# A nanobody on a Corynebacterium YlxR domain protein

The surface covered by this nanobody had charged loops, a short nonpolar strand and one face of a helix. It belonged to a YlxR domain-containing protein from Corynebacterium, and the sequence used may be only one domain of it. All structures and binding changes described here were computed predictions, not experimental observations.

Target sequence: MSQGQRLRTCIATRQKHPDTELLRVVADKGDPSGRRVVPDPSRRLPGRGAWIRPDLEAVELAERTRAFRRALRMSTDVDTGHVREYLAARQQVQSAGNSPCDPELKRKTEH

Starting nanobody: QVQLVESGGALVQPGGSLRLSCAASGFTENIPFRRWYRQAPGKEREWVAGMFRNVPPTSYEDSVKGRFTISRDDARNTVYLQMNSLKPEDTAVYYCNVLANGNYWGQGTQVTVSS

In silico complex, binder last:
Amino acid sequence: MSQGQRLRTCIATRQKHPDTELLRVVADKGDPSGRRVVPDPSRRLPGRGAWIRPDLEAVELAERTRAFRRALRMSTDVDTGHVREYLAARQQVQSAGNSPCDPELKRKTEH
Amino acid sequence: QVQLVESGGALVQPGGSLRLSCAASGFTENIPFRRWYRQAPGKEREWVAGMFRNVPPTSYEDSVKGRFTISRDDARNTVYLQMNSLKPEDTAVYYCNVLANGNYWGQGTQVTVSS
Repeated sequence: MSQGQRLRTCIATRQKHPDTELLRVVADKGDPSGRRVVPDPSRRLPGRGAWIRPDLEAVELAERTRAFRRALRMSTDVDTGHVREYLAARQQVQSAGNSPCDPELKRKTEH
Repeated sequence: QVQLVESGGALVQPGGSLRLSCAASGFTENIPFRRWYRQAPGKEREWVAGMFRNVPPTSYEDSVKGRFTISRDDARNTVYLQMNSLKPEDTAVYYCNVLANGNYWGQGTQVTVSS
């Protein structure tokens, strides 16, 4: 069975993993602040990407070591808020043991 | 051919409400990021609110939290910004943005909050 398993280095831990175990993140070149980093779970976003283990501990480590800035070649302090929000919501769904994404919950909070 | 068209901008008194709409065309149904930005006169365009397709929580810039709500209607491929308790400092051109296989911007809609 021919299966290409692409290995990527996690920018936080510097360990190699199958890319299926990592989250791709990209610099948002269209954001006027020049600082925004966004999660790319579908891997369709344009531009330079970096790969990180999909948990908040890895994000904290990457922030402390400035790994996002280095890997994404950004010239300023980075804003990882969108990445943290994505991972927090993902972790909340895993803890509940329910569907990984629930757009019905979002609509209820608007009423 | 990707297009974003904003609507709903108007002149409104302080404390009032507006609902902005952004109709998207030319995208697949899987739009990962829908966002609102604004640009006040003489200032840089700034992020206001964002929504991730597969992430339930929405996010907001601090000055609009509790007053603005982003939402979507996937059947109409439209994103909304409900703006309540409007203040004069909310006066700006509001831009719809989609980050998908590229960065896409609408033309903007003017919101003016004045007595």

Residues are numbered sequentially along each chain, without an antibody numbering scheme. At the start, the nanobody's framework lay against the target's Asp31, Pro32, Arg36 and His82. Of its three binding loops, CDR1 and CDR3 reached target Asp28 and the nonpolar patch of Val38, Pro39 and Leu45, while CDR2 met Glu85 and Ala89 on the helix. Each variant was made from the best design so far and compared with it.

## The strand and the neighboring helix

The first variant combined F33M in CDR1 with N101D in CDR3, and its predicted binding was stronger. The binder's Phe33 had rested on target Pro39; the flexible methionine lay against Val38 instead, and binder Phe52 took up contact with Pro39. Binder residue 101 only grazed target Pro46 before and after. Neither replacement could be credited alone, and both were carried forward.

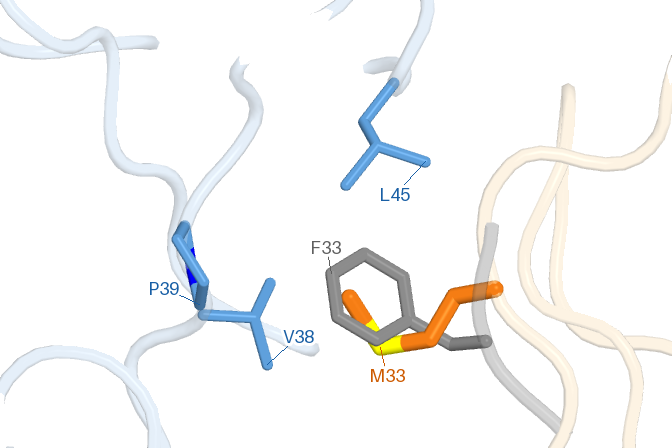
F33M near target Val38, Pro39 and Leu45, with the old side chain gray, the new one orange and target residues blue. These views use one predicted model apiece and draw its polar contacts as dashes; a bond that most other predictions lack is treated as absent in the text.

E29G in CDR1 with F52P in CDR2 was strongly disfavored by the calculation. Binder Glu29 had formed a salt bridge with target Arg44, and Phe52 had lain against target Pro39 and Tyr86. The variant could not be placed reliably on the target, so its contacts were unknown. Losing the charge, losing the ring or disturbing the backbone could each have contributed.

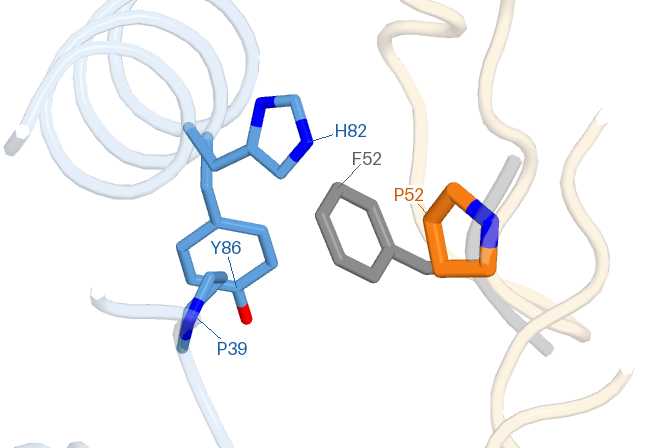
F52P near target Pro39, His82 and Tyr86, with the variant laid onto the earlier design's pose.

P57S, in CDR2, was predicted to improve binding greatly. The proline had pressed against target Ala89, whereas serine only brushed Glu85 and Ala89. Elsewhere, binder Met33 moved from target Val38 to His82, and binder Val55 reached target Arg90. Since serine itself touched so little, releasing proline's backbone constraint may have let the binder settle better along the helix. This became the best design so far.

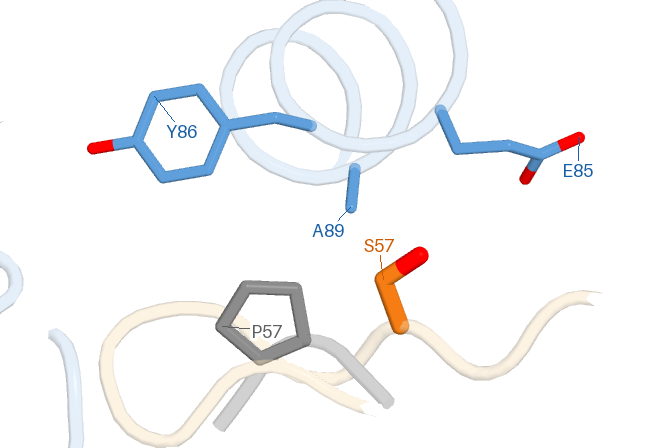
P57S beside target Glu85, Tyr86 and Ala89.

With R53K in CDR2, predicted affinity was essentially unchanged. The binder's arginine had made a salt bridge with Asp102 in the target's tail, while lysine found no stable partner. That bridge apparently contributed little, as is common for exposed charge pairs. Arg53 stayed.

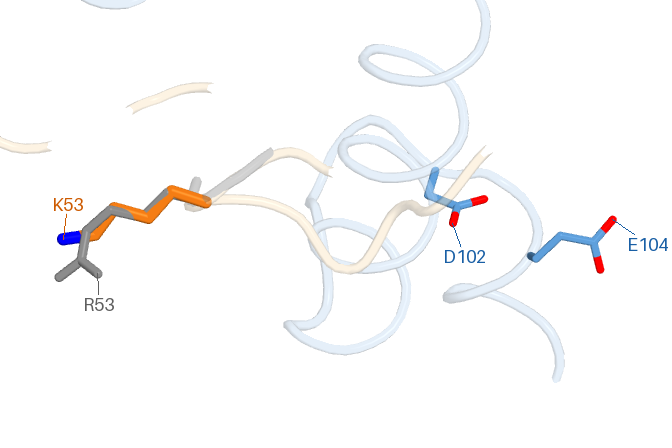
R53K near target Asp102 and Glu104.

## The helix face

The CDR2 pair F52Y and S57Y scored far below the best design so far. Binder Phe52 had touched target Pro39, His82 and Tyr86, but tyrosine there kept only Pro39. Binder Tyr57 hydrogen-bonded to target Glu85 and also lay against Tyr86 and Ala89, while binder Met33 lost target His82 and binder Leu99 lost target Val38. The added bulk may have unseated the binder, though the blame could not be divided between the tyrosines.

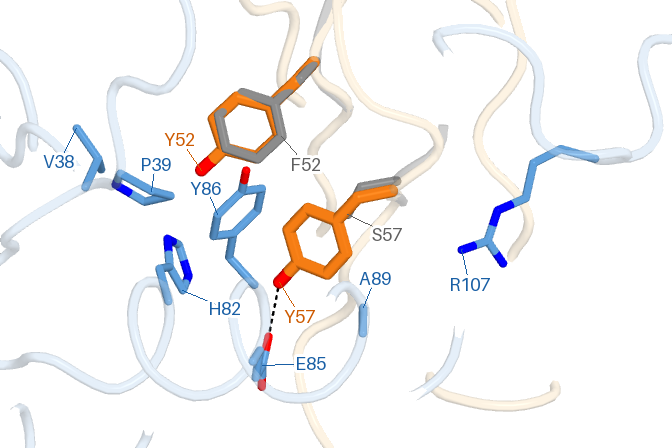
F52Y and S57Y near target Pro39, His82, Glu85, Tyr86 and Ala89, with the old binder laid onto the new pose.

M33L, in CDR1, made no real difference to predicted binding. Methionine had sat against target His82, and leucine barely reached it, suggesting that close contact there was not essential. Met33 was retained.

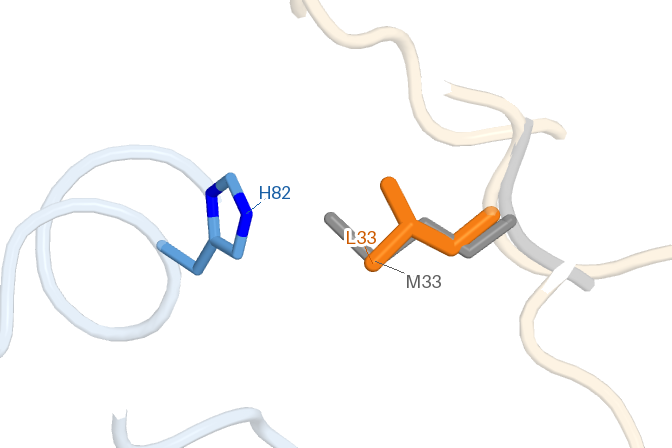
M33L next to target His82.

Combining S57A and S59R in CDR2 also left predicted affinity about level. Binder Ala57 rested on target Glu85. Binder Arg59 kept the serine's contact with Glu85 and added hydrogen bonds to target His82 and the backbone of Gly81. However, it brought positive charge close to target Arg36, and binder Tyr37 lost contact with target Pro32. Gains and costs may have cancelled, and neither replacement was kept.

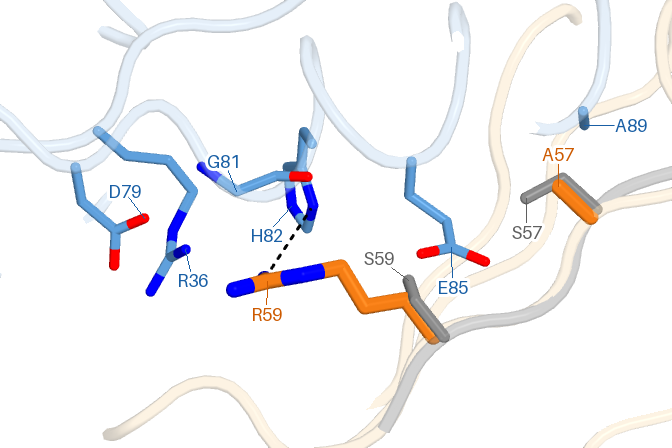
S57A and S59R near target Arg36, Gly81, His82, Glu85 and Ala89.

## The tail and the arginine loop

The calculation neither favored nor disfavored N54M in CDR2. The asparagine had touched Glu104 in the target's tail; methionine turned to target Pro41, and binder Ser57 gained a hydrogen bond to target Glu85. The new contacts brought no evident benefit, so Asn54 remained.

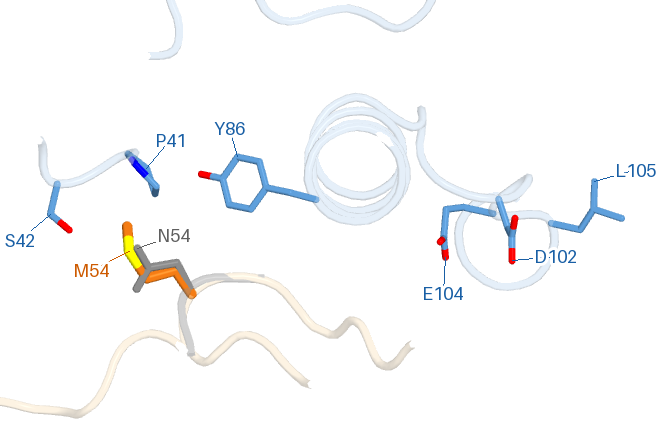
N54M near target Pro41, Asp102 and Glu104.

When E29M in CDR1 was paired with D101L in CDR3, predicted affinity fell sharply. Binder Met29 still touched target Arg44 but could not form glutamate's salt bridge. Binder Asp101 had skimmed target Arg44, Leu45 and Pro46, and leucine skimmed only Arg44 and Pro46; binder Met33 also regained target Val38. Both replacements removed negative charge near an arginine, a plausible cause that could not be assigned to either alone.

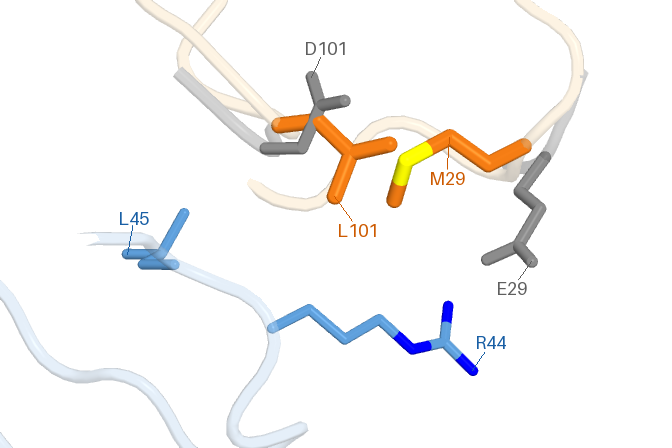
E29M and D101L beside target Arg44 and Leu45.

N54F, in CDR2, scored about the same as the best design so far and was not kept. The ring met target Pro103 where asparagine had met Glu104. With a polar, a flexible nonpolar and an aromatic side chain all faring alike, binder position 54 appeared tolerant.

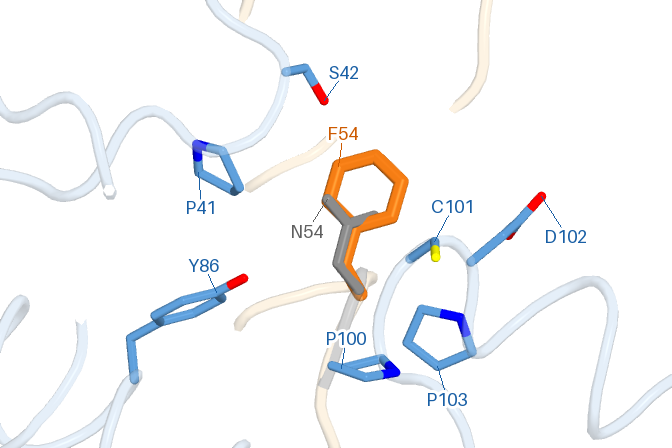
N54F near target Pro41, Asp102 and Pro103.

## The helix and the nonpolar patch

P56T, in CDR2, was predicted to impair binding severely. The binder's proline had rested on target Val93, farther along the helix, and threonine made no lasting contact. Binder Met33 again touched target Val38. Proline probably supplied both a nonpolar surface and a useful loop shape here, even though replacing its neighbor at position 57 had been favored.

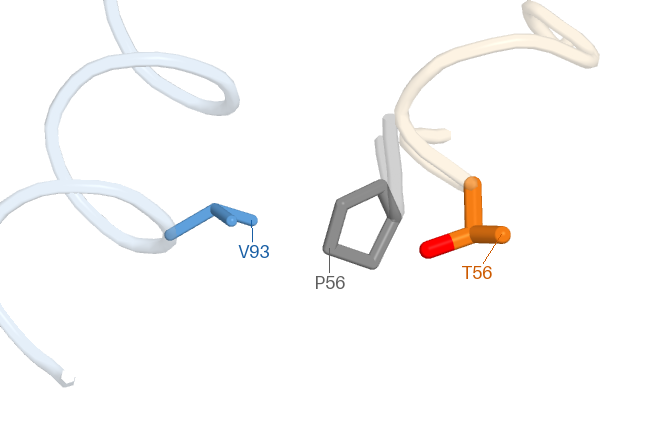
P56T beside target Val93.

For N30F in CDR1 with L99M in CDR3, predicted binding was much weaker. Binder residue 30 had no steady target contact in either form. Binder Met99 kept leucine's contacts with target Val38 and Leu45 and extended to Asp28, while binder Met33 picked up Val38. Nonpolar bulk beside an aspartate might have been costly, but the contacts gave no clear explanation and the replacements were not separated.

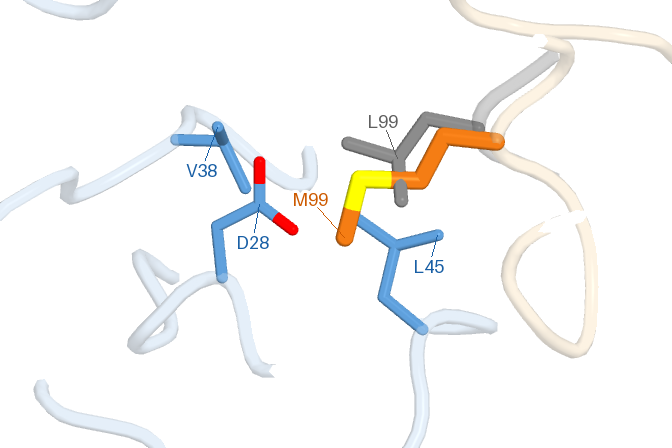
L99M among target Asp28, Val38 and Leu45.

F52V alone, in CDR2, was heavily disfavored by the calculation. The binder's phenylalanine had spanned target Pro39, His82 and Tyr86, while valine reached only Tyr86. Binder Val55 also lost target Arg90, and binder Leu99 lost target Val38. The ring seemed to bridge strand and helix, a role that proline and tyrosine may also have filled poorly in the earlier pairs.

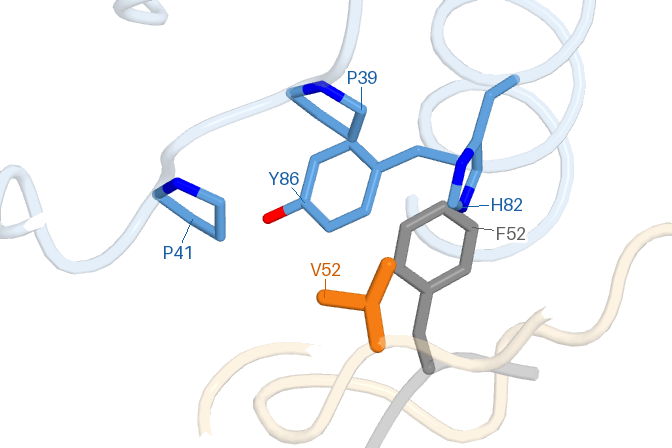
F52V among target Pro39, Pro41, His82 and Tyr86.

Predicted affinity dropped steeply with D101I in CDR3. The contacts changed only modestly: isoleucine still grazed target Arg44 and Pro46 but no longer Leu45, and binder Met33 gained target Val38. Made alone, this replacement showed that the position mattered despite its light contact. Aspartate may have attracted Arg44 or supported the CDR3 turn, and either idea also fitted the variant containing D101L.

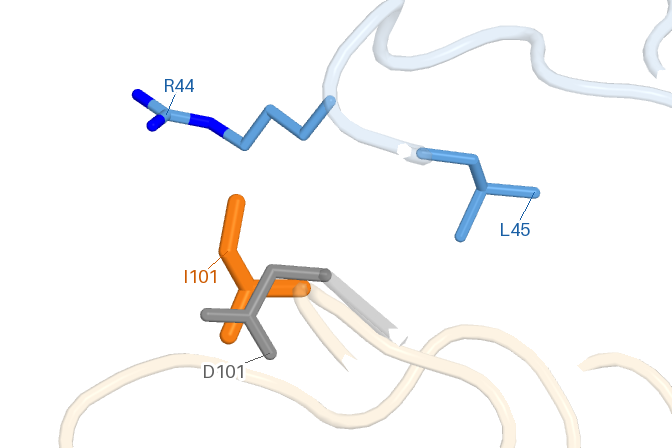
D101I near target Arg44 and Leu45.

V55F, in CDR2, scored well below the best design so far, by a large margin. Like valine, the ring touched target Tyr86, Ala89 and Arg90, but binder Phe52 lost its contact with target His82. The larger side chain found no new partner and may have pushed the loop out of position.

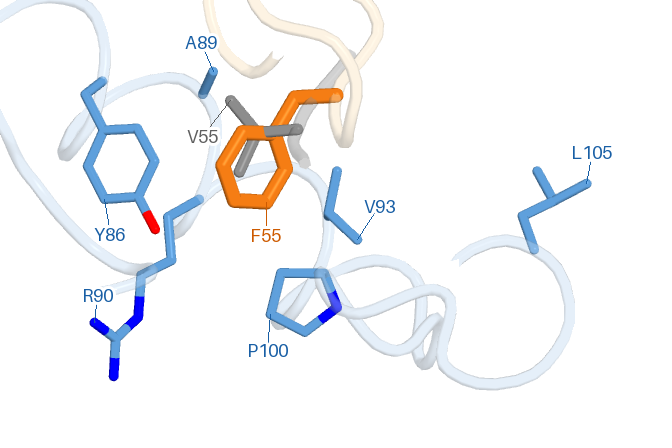
V55F against target Tyr86, Ala89 and Arg90.

## The aspartate loop and the edge of the patch

R35H, in CDR1, made predicted binding far weaker. Binder Arg35 had formed a salt bridge with target Asp28 and had both touched and hydrogen-bonded to target His82, despite lying near the like-charged Arg36. No dependable pose emerged for the variant. Histidine, shorter and mostly uncharged, probably could not maintain those links.

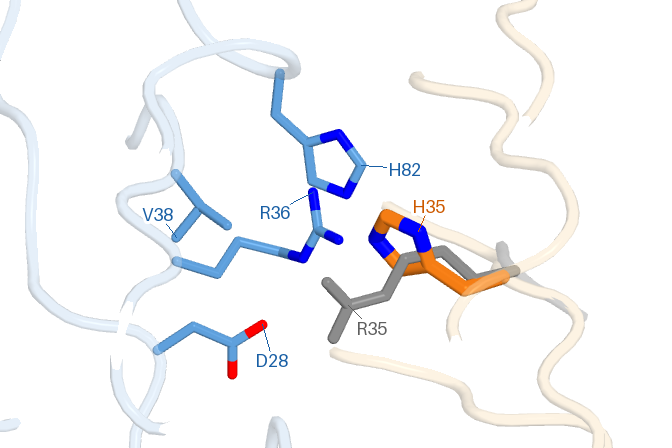
R35H near target Asp28, Arg36, Val38 and His82, with the variant laid onto the earlier design's pose.

The calculation strongly disfavored L99I in CDR3. Both isomers touched target Val38 and Leu45, so the contacts did not explain the loss. Isoleucine branches closer to the backbone, and a need for leucine's particular shape would also fit the poor result of the pair containing L99M.

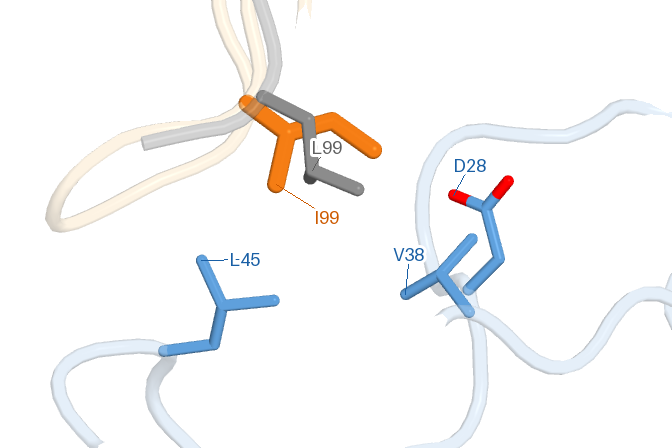
L99I among target Asp28, Val38 and Leu45.

With P32L in CDR1, predicted affinity rose. The binder's Pro32 had made no steady contact, whereas leucine reached target Pro41, and binder Asn30 came against target Arg44. The longer nonpolar side chain probably covered more of the patch, perhaps helped by a freer backbone. This became the best design so far.

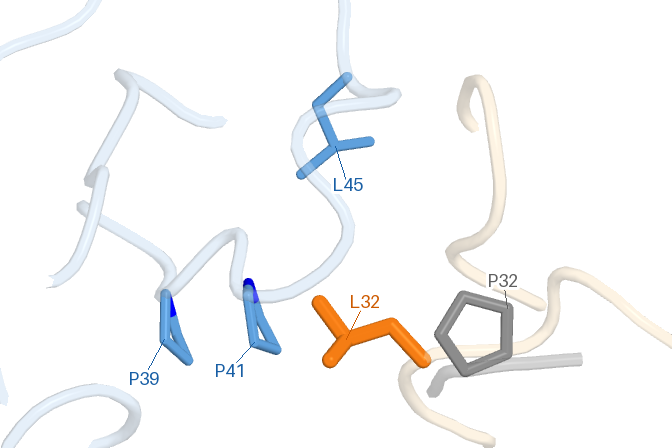
P32L beside target Pro39, Pro41 and Leu45.

L32I with R34M, both in CDR1, left predicted binding much as it was. Binder Ile32 kept target Pro41 and added Leu45, while binder residue 34 had no steady contact before or after. The pose shifted, and binder Arg35 lost its contacts with target His82, as did binder Arg45 with target Pro32. These losses may have offset the added contact, and the pair was not adopted.

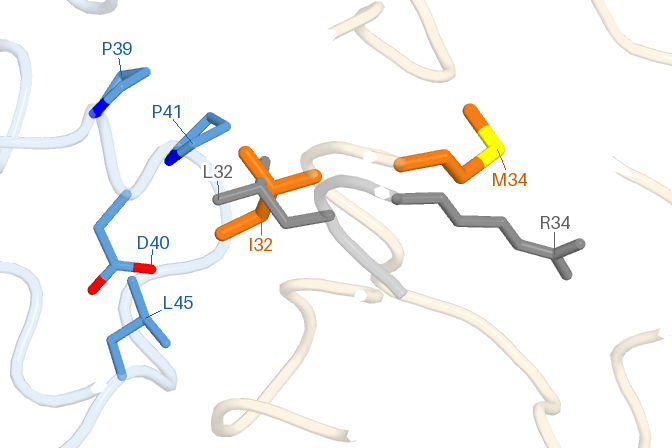
L32I and R34M, shown with target Pro39, Asp40, Pro41 and Leu45.

## The whole interface

The best design overall carried P32L, F33M, P57S and N101D. Its predicted binding was far stronger than that of the starting nanobody, and its interface was modelled with confidence.

Final nanobody: QVQLVESGGALVQPGGSLRLSCAASGFTENILMRRWYRQAPGKEREWVAGMFRNVPSTSYEDSVKGRFTISRDDARNTVYLQMNSLKPEDTAVYYCNVLADGNYWGQGTQVTVSS

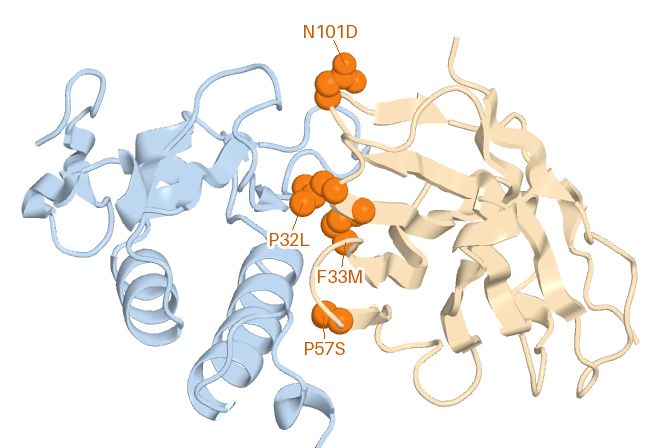
The final complex, with the target pale blue, the binder pale orange and the side chains that differ from the start as orange spheres.

Along the target's helix, the predictions favored a close fit from CDR2. Binder position 52 did best with phenylalanine, bridging target Pro39 to His82 and Tyr86. Position 55 suited a compact valine against target Tyr86 and Ala89, and position 56 a proline against Val93. Position 57 favored a small residue in place of proline, and its serine hydrogen-bonded to target Glu85 in the final model.

Over the nonpolar patch, the calculation preferred leucine at binder position 99, against target Val38 and Leu45, and a branched nonpolar side chain at binder position 32, against target Pro41. Around the patch, it favored binder Arg35 opposite target Asp28 and binder Asp101 near target Arg44. Binder Glu29 may also have helped, but was never changed alone. The framework's Tyr37, Arg45 and Trp47 touched the target too, though their importance went untested.

Binder positions 33, 53 and 54 tolerated alternatives, and extra contacts did not by themselves raise predicted affinity. The predictions argued against shrinking binder Phe52, adding aromatic bulk along the helix, replacing Pro56 or reshaping Leu99, and against giving up the charged side chains at binder positions 35 and 101.